The target is a type II toxin-antitoxin system VapC family toxin.

Target sequence: MITAIDTNILLDILIPDETYLTSSKKILNEYLSKGQLIICELVYAELATQFSDEQELHDFFSDTGIRMMPSNKEVLYRAGKAWKEYVRNRKVALECSNCGKAIPVTCPECKSAVKFRQHIISDFIIGAHALVYAKLLLTRDRGFYKTYFKDLKLAG

Starting minibinder sequence: SMERVLERVKELFDELYRRAGNIEEETARRLRSLLLIIVEAKRYDLRQAEAIVRKRVAGAAARA

Predicted complex (target, then binder):
């Protein structure tokens, strides 16, 4: 079984994140024993921030057996299509990371509604990469991936 | 048992880290945590666990 990993699961362990360390460690441990784990090139780049040198990063992949698998043109195309859908349907309010509910925010100075983009193209590349190369994605961001990659199986 | 293997990983790691003396604390903390995860996930026996601990601590000391 091939399983893709979102950056957050790995960062929870590497930083570490005290809130999510125990749960992310447990799920990583479970899926390491079940088959091949993969990441895309964007996750690789993000992980590099956590290691003091490149050899330490290489040793991490060697020891875990996690493989970096570059995105191909199909992945990039699917990511672009999903991102276009996001931009078309984008809400201008902040979304709760836990339940997905919109949280309106206003500038205290001028009272204007604060507009921002909560997701960027890299999030869509990670989802499309998992859909093309894997059976499921390990992530804490279930709402996002369920919305834009409906056929993608999730754990996390 | 896996509990016995993991306890040995902690003991051996801490001994080798202390003896090396030149590995940054943050690097050592990260490596120790990763080795415990790997040993458990791969279900290493005592010999395999000791081998990977020695290998990675020696590598870290050489790069420090």
């Amino acid at each position: 079984m091939i399983t893709a990993i979102d950056t957050n699961i790995l960062l929870d362990i590497l930083i570490p994140d005290e809130t999510y360390l125990t749960s992310s460690k447990k799920i990583l441990n479970e899926y390491l024993s079940k088959g091949q784990l993969i990441i895309c090139e964007l996750v690789y780049a993000e992980l590099a921030t956590q290691f003091s040198d490149e050899q330490e990063l290489h040793d991490f992949f060697s020891d875990t057996g996690i493989r970096m698998m570059p995105s191909n043109k199909e992945v990039l195309y699917r990511a672009g299509k999903a991102w276009k859908e996001y931009v078309r349907n984008r809400k201008v309010a902040l979304e709760c990371s836990n339940c997905g509910k919109a949280i309106p925010v206003t500038c205290p100075e001028c009272k204007s509604a604060v507009k921002f983009r909560q997701h960027i193209i890299s999030d869509f590349i990670i989802g499309a990469h998992a859909l093309v190369y894997a059976k499921l994605l390990l992530t804490r961001d279930r709402g996002f991936y369920k919305t834009y990659f409906k056929d993608l199986k999730l754990a996390g | 048992s896996m509990e016995r293997v993991l306890e040995r990983v902690k003991e051996l790691f801490d001994e080798l880290y202390r003896r090396a003396g030149n590995i940054e604390e943050e690097t050592a903390r990260r490596l120790r945590s990763l080795l415990l995860i790997i040993v458990e996930a791969k279900r290493y026996d005592l010999r395999q666990a000791e081998a990977i601990v020695r290998k990675r601590v020696a590598g870290a000391a050489a790069r420090a």

All structures and outcomes here are computed rather than measured, with each mutation judged by comparing predicted interfaces.

The first mutant changes arginine 63 to valine in helix 3 of the starting binder, which serves as the reference. Arg63 forms salt bridges with the target's Asp53 and Asp59 and rests against its Gln55. The predicted effect is to weaken binding. The model cannot place this mutant reliably, but a likely cause is the loss of a positive charge beside two acidic side chains.

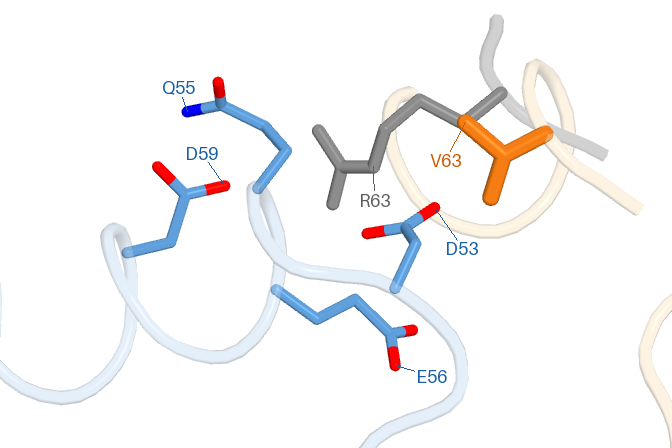
Arginine 63 to valine, with the old side chain in gray, the new one in orange, and target residues Asp53, Gln55, Glu56 and Asp59 in blue. The close-ups each come from a single predicted structure, whose polar contacts are dashed; the text counts only contacts that most of the models share.

In binder helix 2, alanine 41 to tyrosine replaces a methyl group that lies against the target's Asn29 and Leu32. Modelled binding deteriorates. No dependable structure emerges, though the aromatic ring may simply need more room than this site offers.

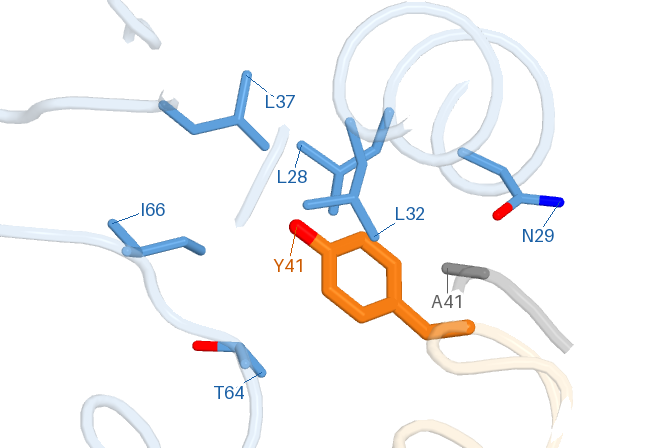
Alanine 41 to tyrosine, with target residues including Leu28, Asn29 and Leu32.

Arginine 63 to glutamate reverses the charge facing the target's Asp53 and Asp59. If tested, this mutant should come out far behind the reference. Its contacts are uncertain, but repulsion between carboxylates would explain why it fares worse than valine.

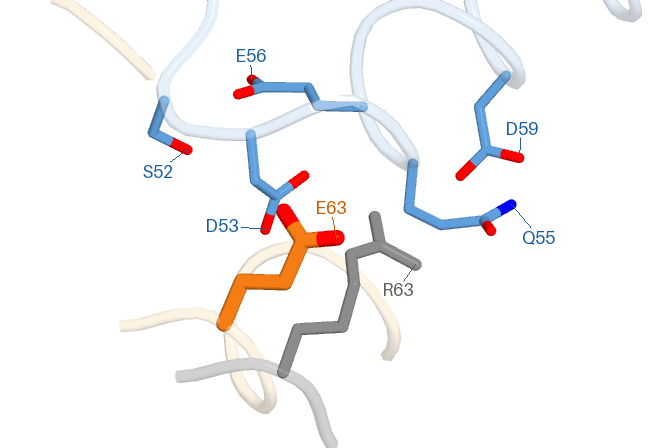
Arginine 63 to glutamate, near target Asp53, Glu56 and Asp59.

Alanine 41 to serine adds a hydroxyl beside the target's Asn29 and Leu32. The mutation is predicted to leave binding about as it is, and is not kept. Ser41 still touches Leu32, and its backbone hydrogen bonds to Asn29. Set beside the tyrosine result, this suggests that size matters more here than polarity.

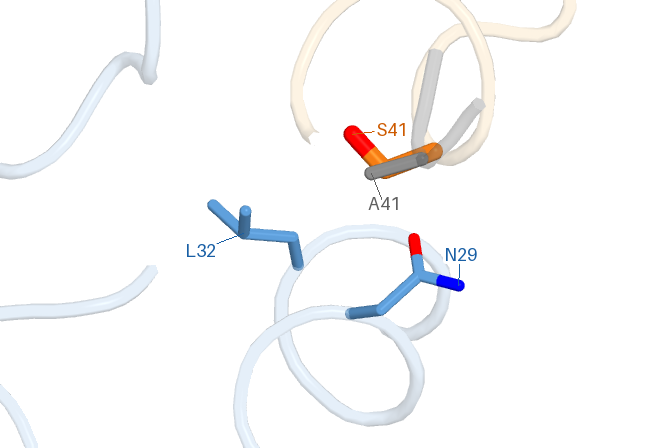
Alanine 41 to serine, beside target Asn29 and Leu32.

Arginine 63 to methionine puts a long, neutral side chain in place of the one bridging the target's Asp53 and Asp59. Computed binding deteriorates sharply, and the binder's placement is unresolved. Length apparently cannot substitute for charge, although it is unclear why methionine does worse than valine.

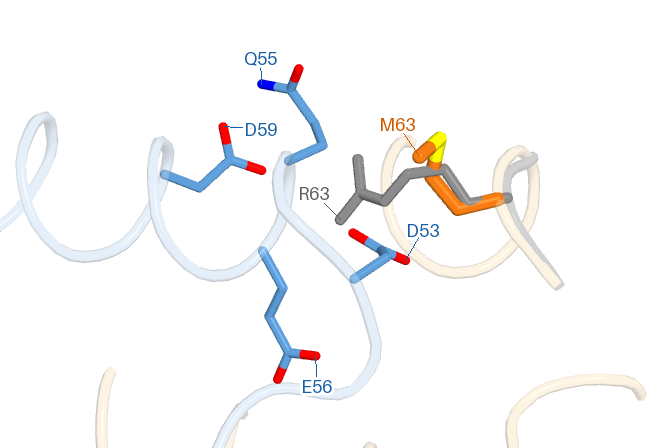
Arginine 63 to methionine, laid onto the earlier design's pose, with target Asp53, Gln55, Glu56 and Asp59.

Isoleucine 38 to arginine alters a helix 2 residue that sits against the target's Asp63 and Thr64. This mutant is expected to fall behind the reference. It yields no trustworthy arrangement of the complex. A nearby aspartate does not guarantee a useful salt bridge, and arginine may be too long for this spot.

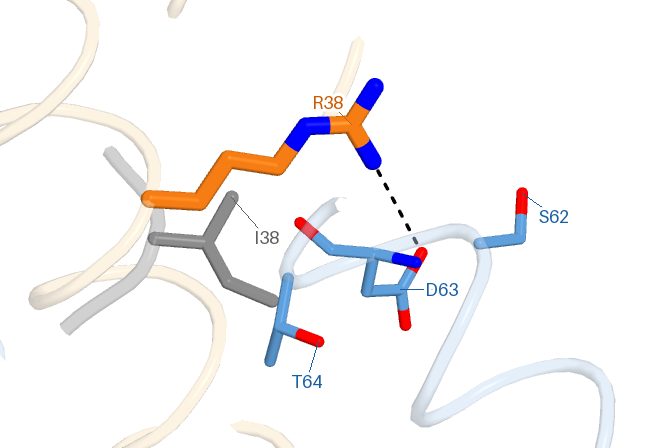
Isoleucine 38 to arginine, with target Ser62, Asp63 and Thr64.

In helix 3, arginine 56 to histidine replaces a residue that lies along the target's Asp59 and Asp63 and forms salt bridges with both. The predicted effect is to weaken binding greatly. The new contacts cannot be read with confidence, but histidine, shorter and mostly uncharged, probably cannot sustain either bridge.

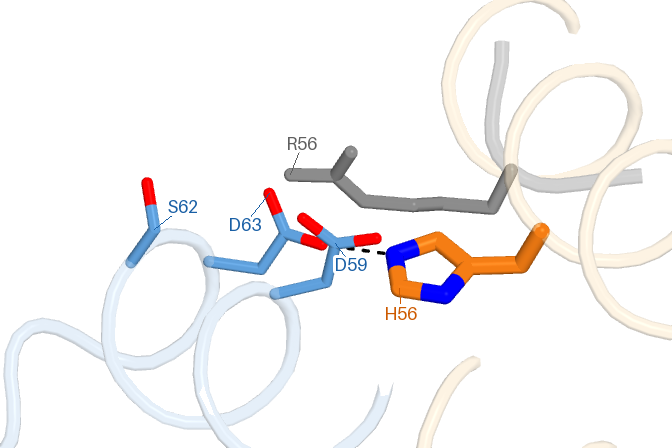
Arginine 56 to histidine, with target Asp59, Ser62 and Asp63.

Isoleucine 37 to asparagine puts a polar amide where helix 2 leans on the target's Lys25. Modelled binding deteriorates, with no well-defined complex. Much of a lysine side chain is hydrocarbon, so it plausibly prefers a nonpolar neighbour along its length.

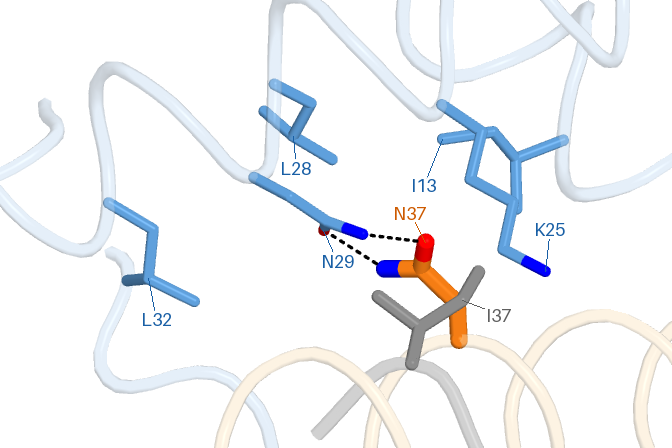
Isoleucine 37 to asparagine, near target Ile13, Lys25 and Leu28.

Glutamate 40 to leucine changes a helix 2 residue that only grazes the target's Asn29. In a test, this mutant should trail the reference by a wide margin. The model is unsure where it sits, and so slight an original contact does not explain so large a loss.

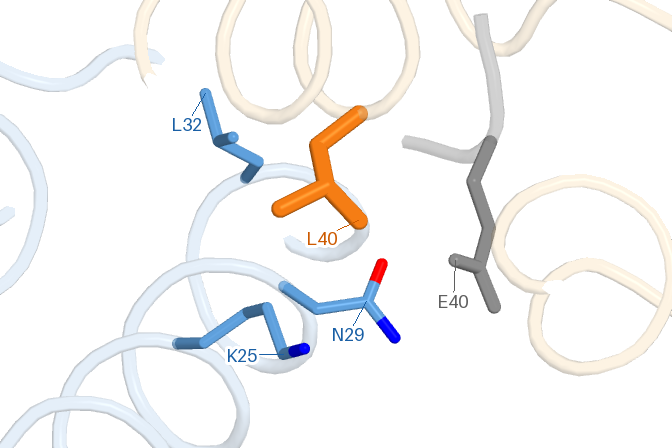
Glutamate 40 to leucine, with target Lys25, Asn29 and Leu32.

Arginine 56 to asparagine offers the target's Asp59 and Asp63 a short, neutral amide in place of their salt-bridge partner. The computed effect is a severe weakening of binding. The geometry is again uncertain, but as with histidine, hydrogen-bonding ability seems a poor substitute for reach and charge.

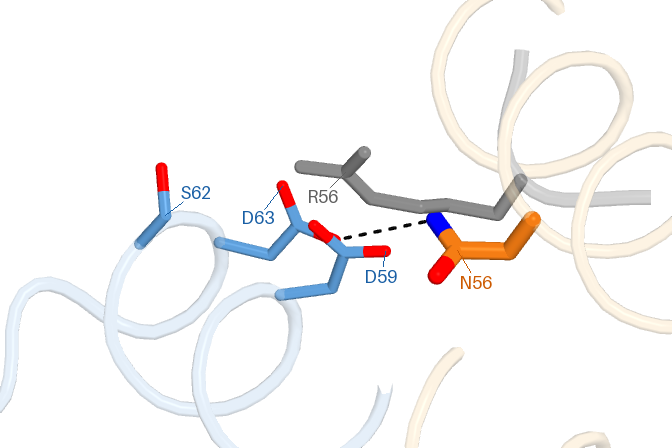
Arginine 56 to asparagine, with target Asp59, Ser62 and Asp63.

Leucine 34 to isoleucine reshapes the helix 2 side chain that meets the target's Leu14 and Phe60. Predicted binding improves, and this mutant becomes the reference. Ile34 keeps both contacts and adds the target's Phe51, so branching nearer the backbone probably fits this hydrophobic patch better. Elsewhere, binder Glu40 gains a hydrogen bond to target Asn29, and binder Lys42 settles against target Thr64.

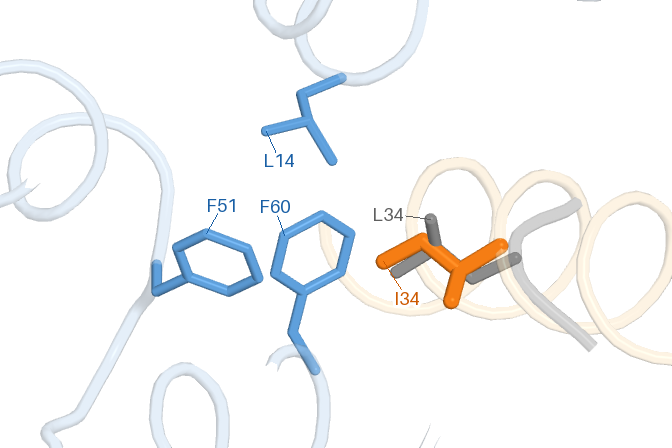
Leucine 34 to isoleucine, with target Leu14, Phe51 and Phe60.

With Ile34 in place, the next mutation is arginine 30 to asparagine in helix 2. Arg30 rests on the target's Leu14 and Phe51, hydrogen bonds to its Gln50 backbone and forms a salt bridge with its Glu56. The mutant should come out far behind the reference. It has no reliable placement, and asparagine is probably too short to span these partners.

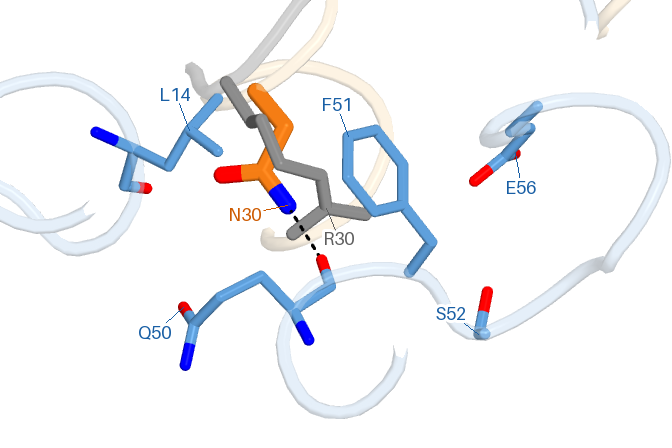
Arginine 30 to asparagine, near target Leu14, Gln50, Phe51 and Glu56.

Arginine 30 to leucine retains hydrocarbon near the target's Leu14 and Phe51 but removes the group that engages Gln50 and Glu56. The predicted effect is much weaker binding. Although the model settles on no clear complex, the result suggests that nonpolar character alone is insufficient.

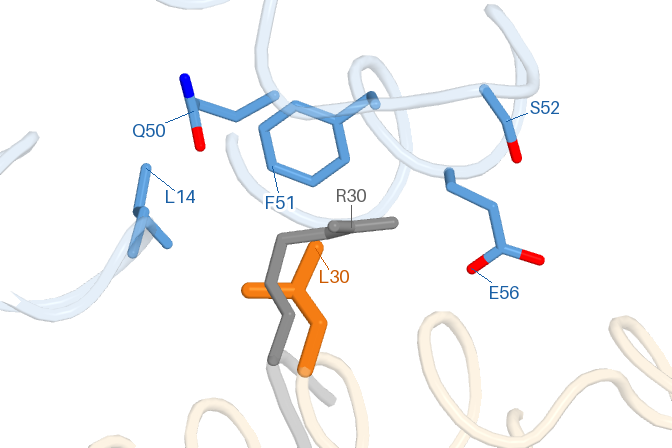
Arginine 30 to leucine, near target Leu14, Gln50, Phe51 and Glu56.

Isoleucine 38 to valine trims one carbon from the side chain touching the target's Asp63 and Thr64. Computed binding improves greatly, and Val38 joins Ile34 in the reference. Valine touches the same two residues, while binder Lys42 regains a hydrogen bond to the target's Thr64 backbone that the starting design also makes. The smaller side chain may let the helix sit more snugly, which would also fit the loss with arginine.

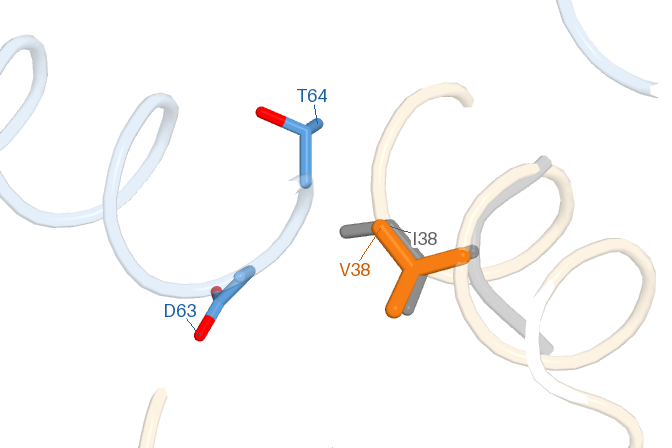
Isoleucine 38 to valine, with target Asp63 and Thr64.

Glutamate 40 to tyrosine places a ring at a position that makes only glancing contact with the target's Asn29. This mutant is expected to land far behind the reference. Tyr40 does lie against Asn29, but binder Ala41 loses its contact with that residue, and binder Arg56 loses its packing against target Asp63. Since leucine also does badly, glutamate's charge or polarity may matter in a way the contacts do not show.

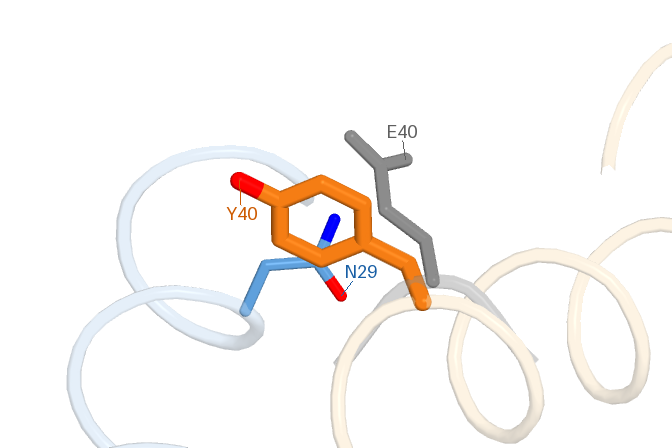
Glutamate 40 to tyrosine, beside target Asn29.

Arginine 30 to methionine brings a flexible, uncharged chain to the position that engages the target's Leu14, Gln50, Phe51 and Glu56. The modelled effect is to weaken binding greatly. Met30 still touches Leu14 and Phe51, but the hydrogen bond and salt bridge are gone. Elsewhere, binder Arg63 gains packing against target Asp53, and binder Ala41 parts from target Asn29. All three replacements point to arginine's charged tip as the likely missing piece.

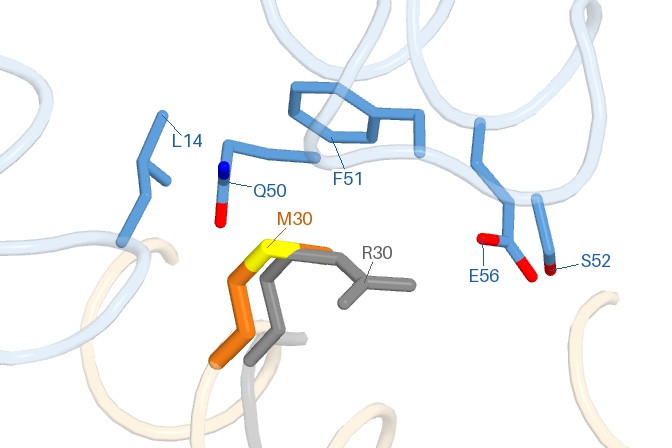
Arginine 30 to methionine, near target Leu14, Gln50, Phe51 and Glu56.

Alanine 58 to glutamate adds a charge at a helix 3 position with no consistent target contact. Predicted binding remains comparable, so the reference stands. Glu58 finds no lasting partner either, which probably explains the indifference, although binder Lys42 loses its hydrogen bond to the target's Thr64 backbone.

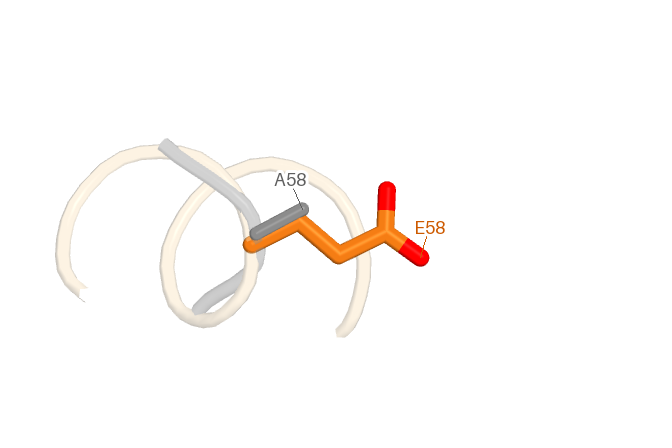
Alanine 58 to glutamate, with no target residue close enough to draw.

Isoleucine 37 to phenylalanine enlarges a side chain that, in the current reference, touches the target's Ile13 and Lys25. If tested, this mutant should come out ahead, and it becomes the reference. Phe37 contacts the target's Lys25, Leu28 and Thr64, while binder Ser33 now hydrogen bonds to the target's Ile13 backbone and rests on its Pro16. In exchange, binder Val38 loses touch with target Thr64, and binder Ala41 with target Asn29 and Leu32. The broader nonpolar surface probably outweighs these losses, consistent with the poor showing of asparagine.

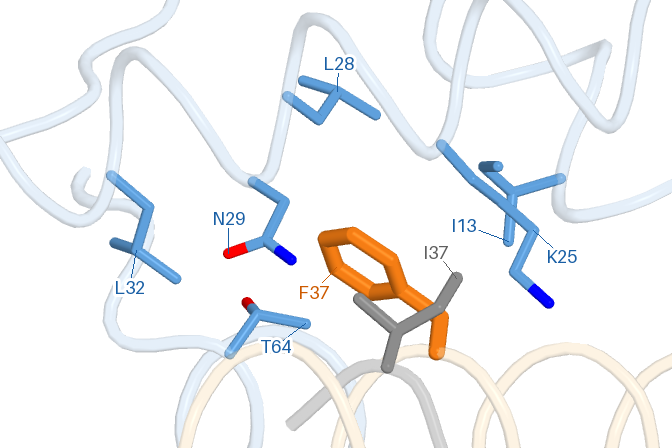
Isoleucine 37 to phenylalanine, near target Ile13, Lys25, Leu28 and Thr64.

Arginine 29 to alanine shortens a helix 2 side chain that just brushes the target's Ile15 and Pro16. The mutation is predicted to leave binding essentially unchanged, and is not carried forward. Ala29 still skims Pro16, and binder Val38 recovers its contact with target Thr64. An arginine without a firm partner apparently contributes little.

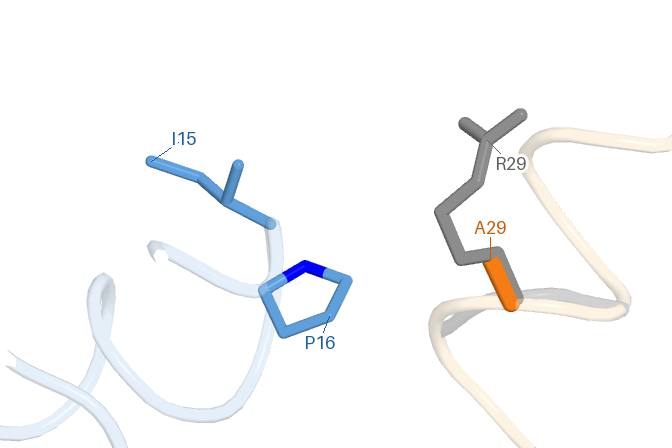
Arginine 29 to alanine, with target Ile15 and Pro16.

The best design overall combines leucine 34 to isoleucine, isoleucine 38 to valine and isoleucine 37 to phenylalanine. Its interface is modelled with confidence, and its predicted binding is far better than that of the start.

Final sequence: SMERVLERVKELFDELYRRAGNIEEETARRLRSILLFVVEAKRYDLRQAEAIVRKRVAGAAARA

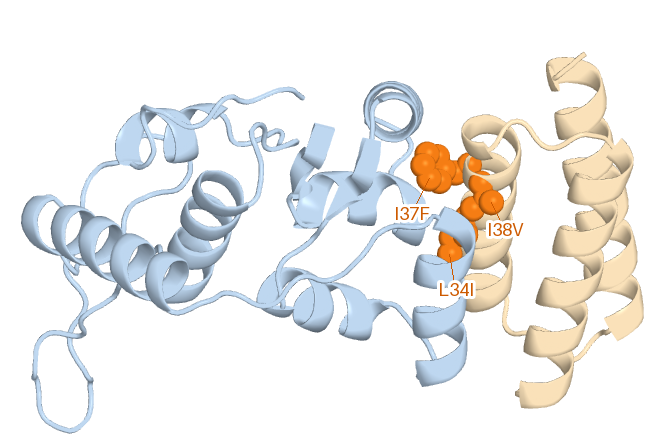
The final complex, with the target in pale blue, the binder in pale orange and the side chains that differ from the start as orange spheres.

Against this target, the predictions favor arginine at binder positions 30, 56 and 63, facing the acidic surface formed by the target's Asp53, Glu56, Asp59 and Asp63. Every replacement tried at these positions lowers predicted binding, usually by a lot. Along helix 2, they favor nonpolar side chains of the appropriate shape: isoleucine at 34 for the target's Leu14, Phe51 and Phe60, phenylalanine at 37 for its Lys25, Leu28 and Thr64, and a compact valine at 38 beside its Asp63. Binder Ser33, Lys42 and Ile52 supply further contacts, though no mutant probes them.

The predictions also favor keeping glutamate at binder position 40 and a small residue at 41, while positions 29 and 58 tolerate the mutations tried. They argue against neutralizing or reversing the three arginines that form salt bridges, placing a small polar residue at 37, putting a long charged one at 38, and adding hydrophobic bulk at 40 or 41.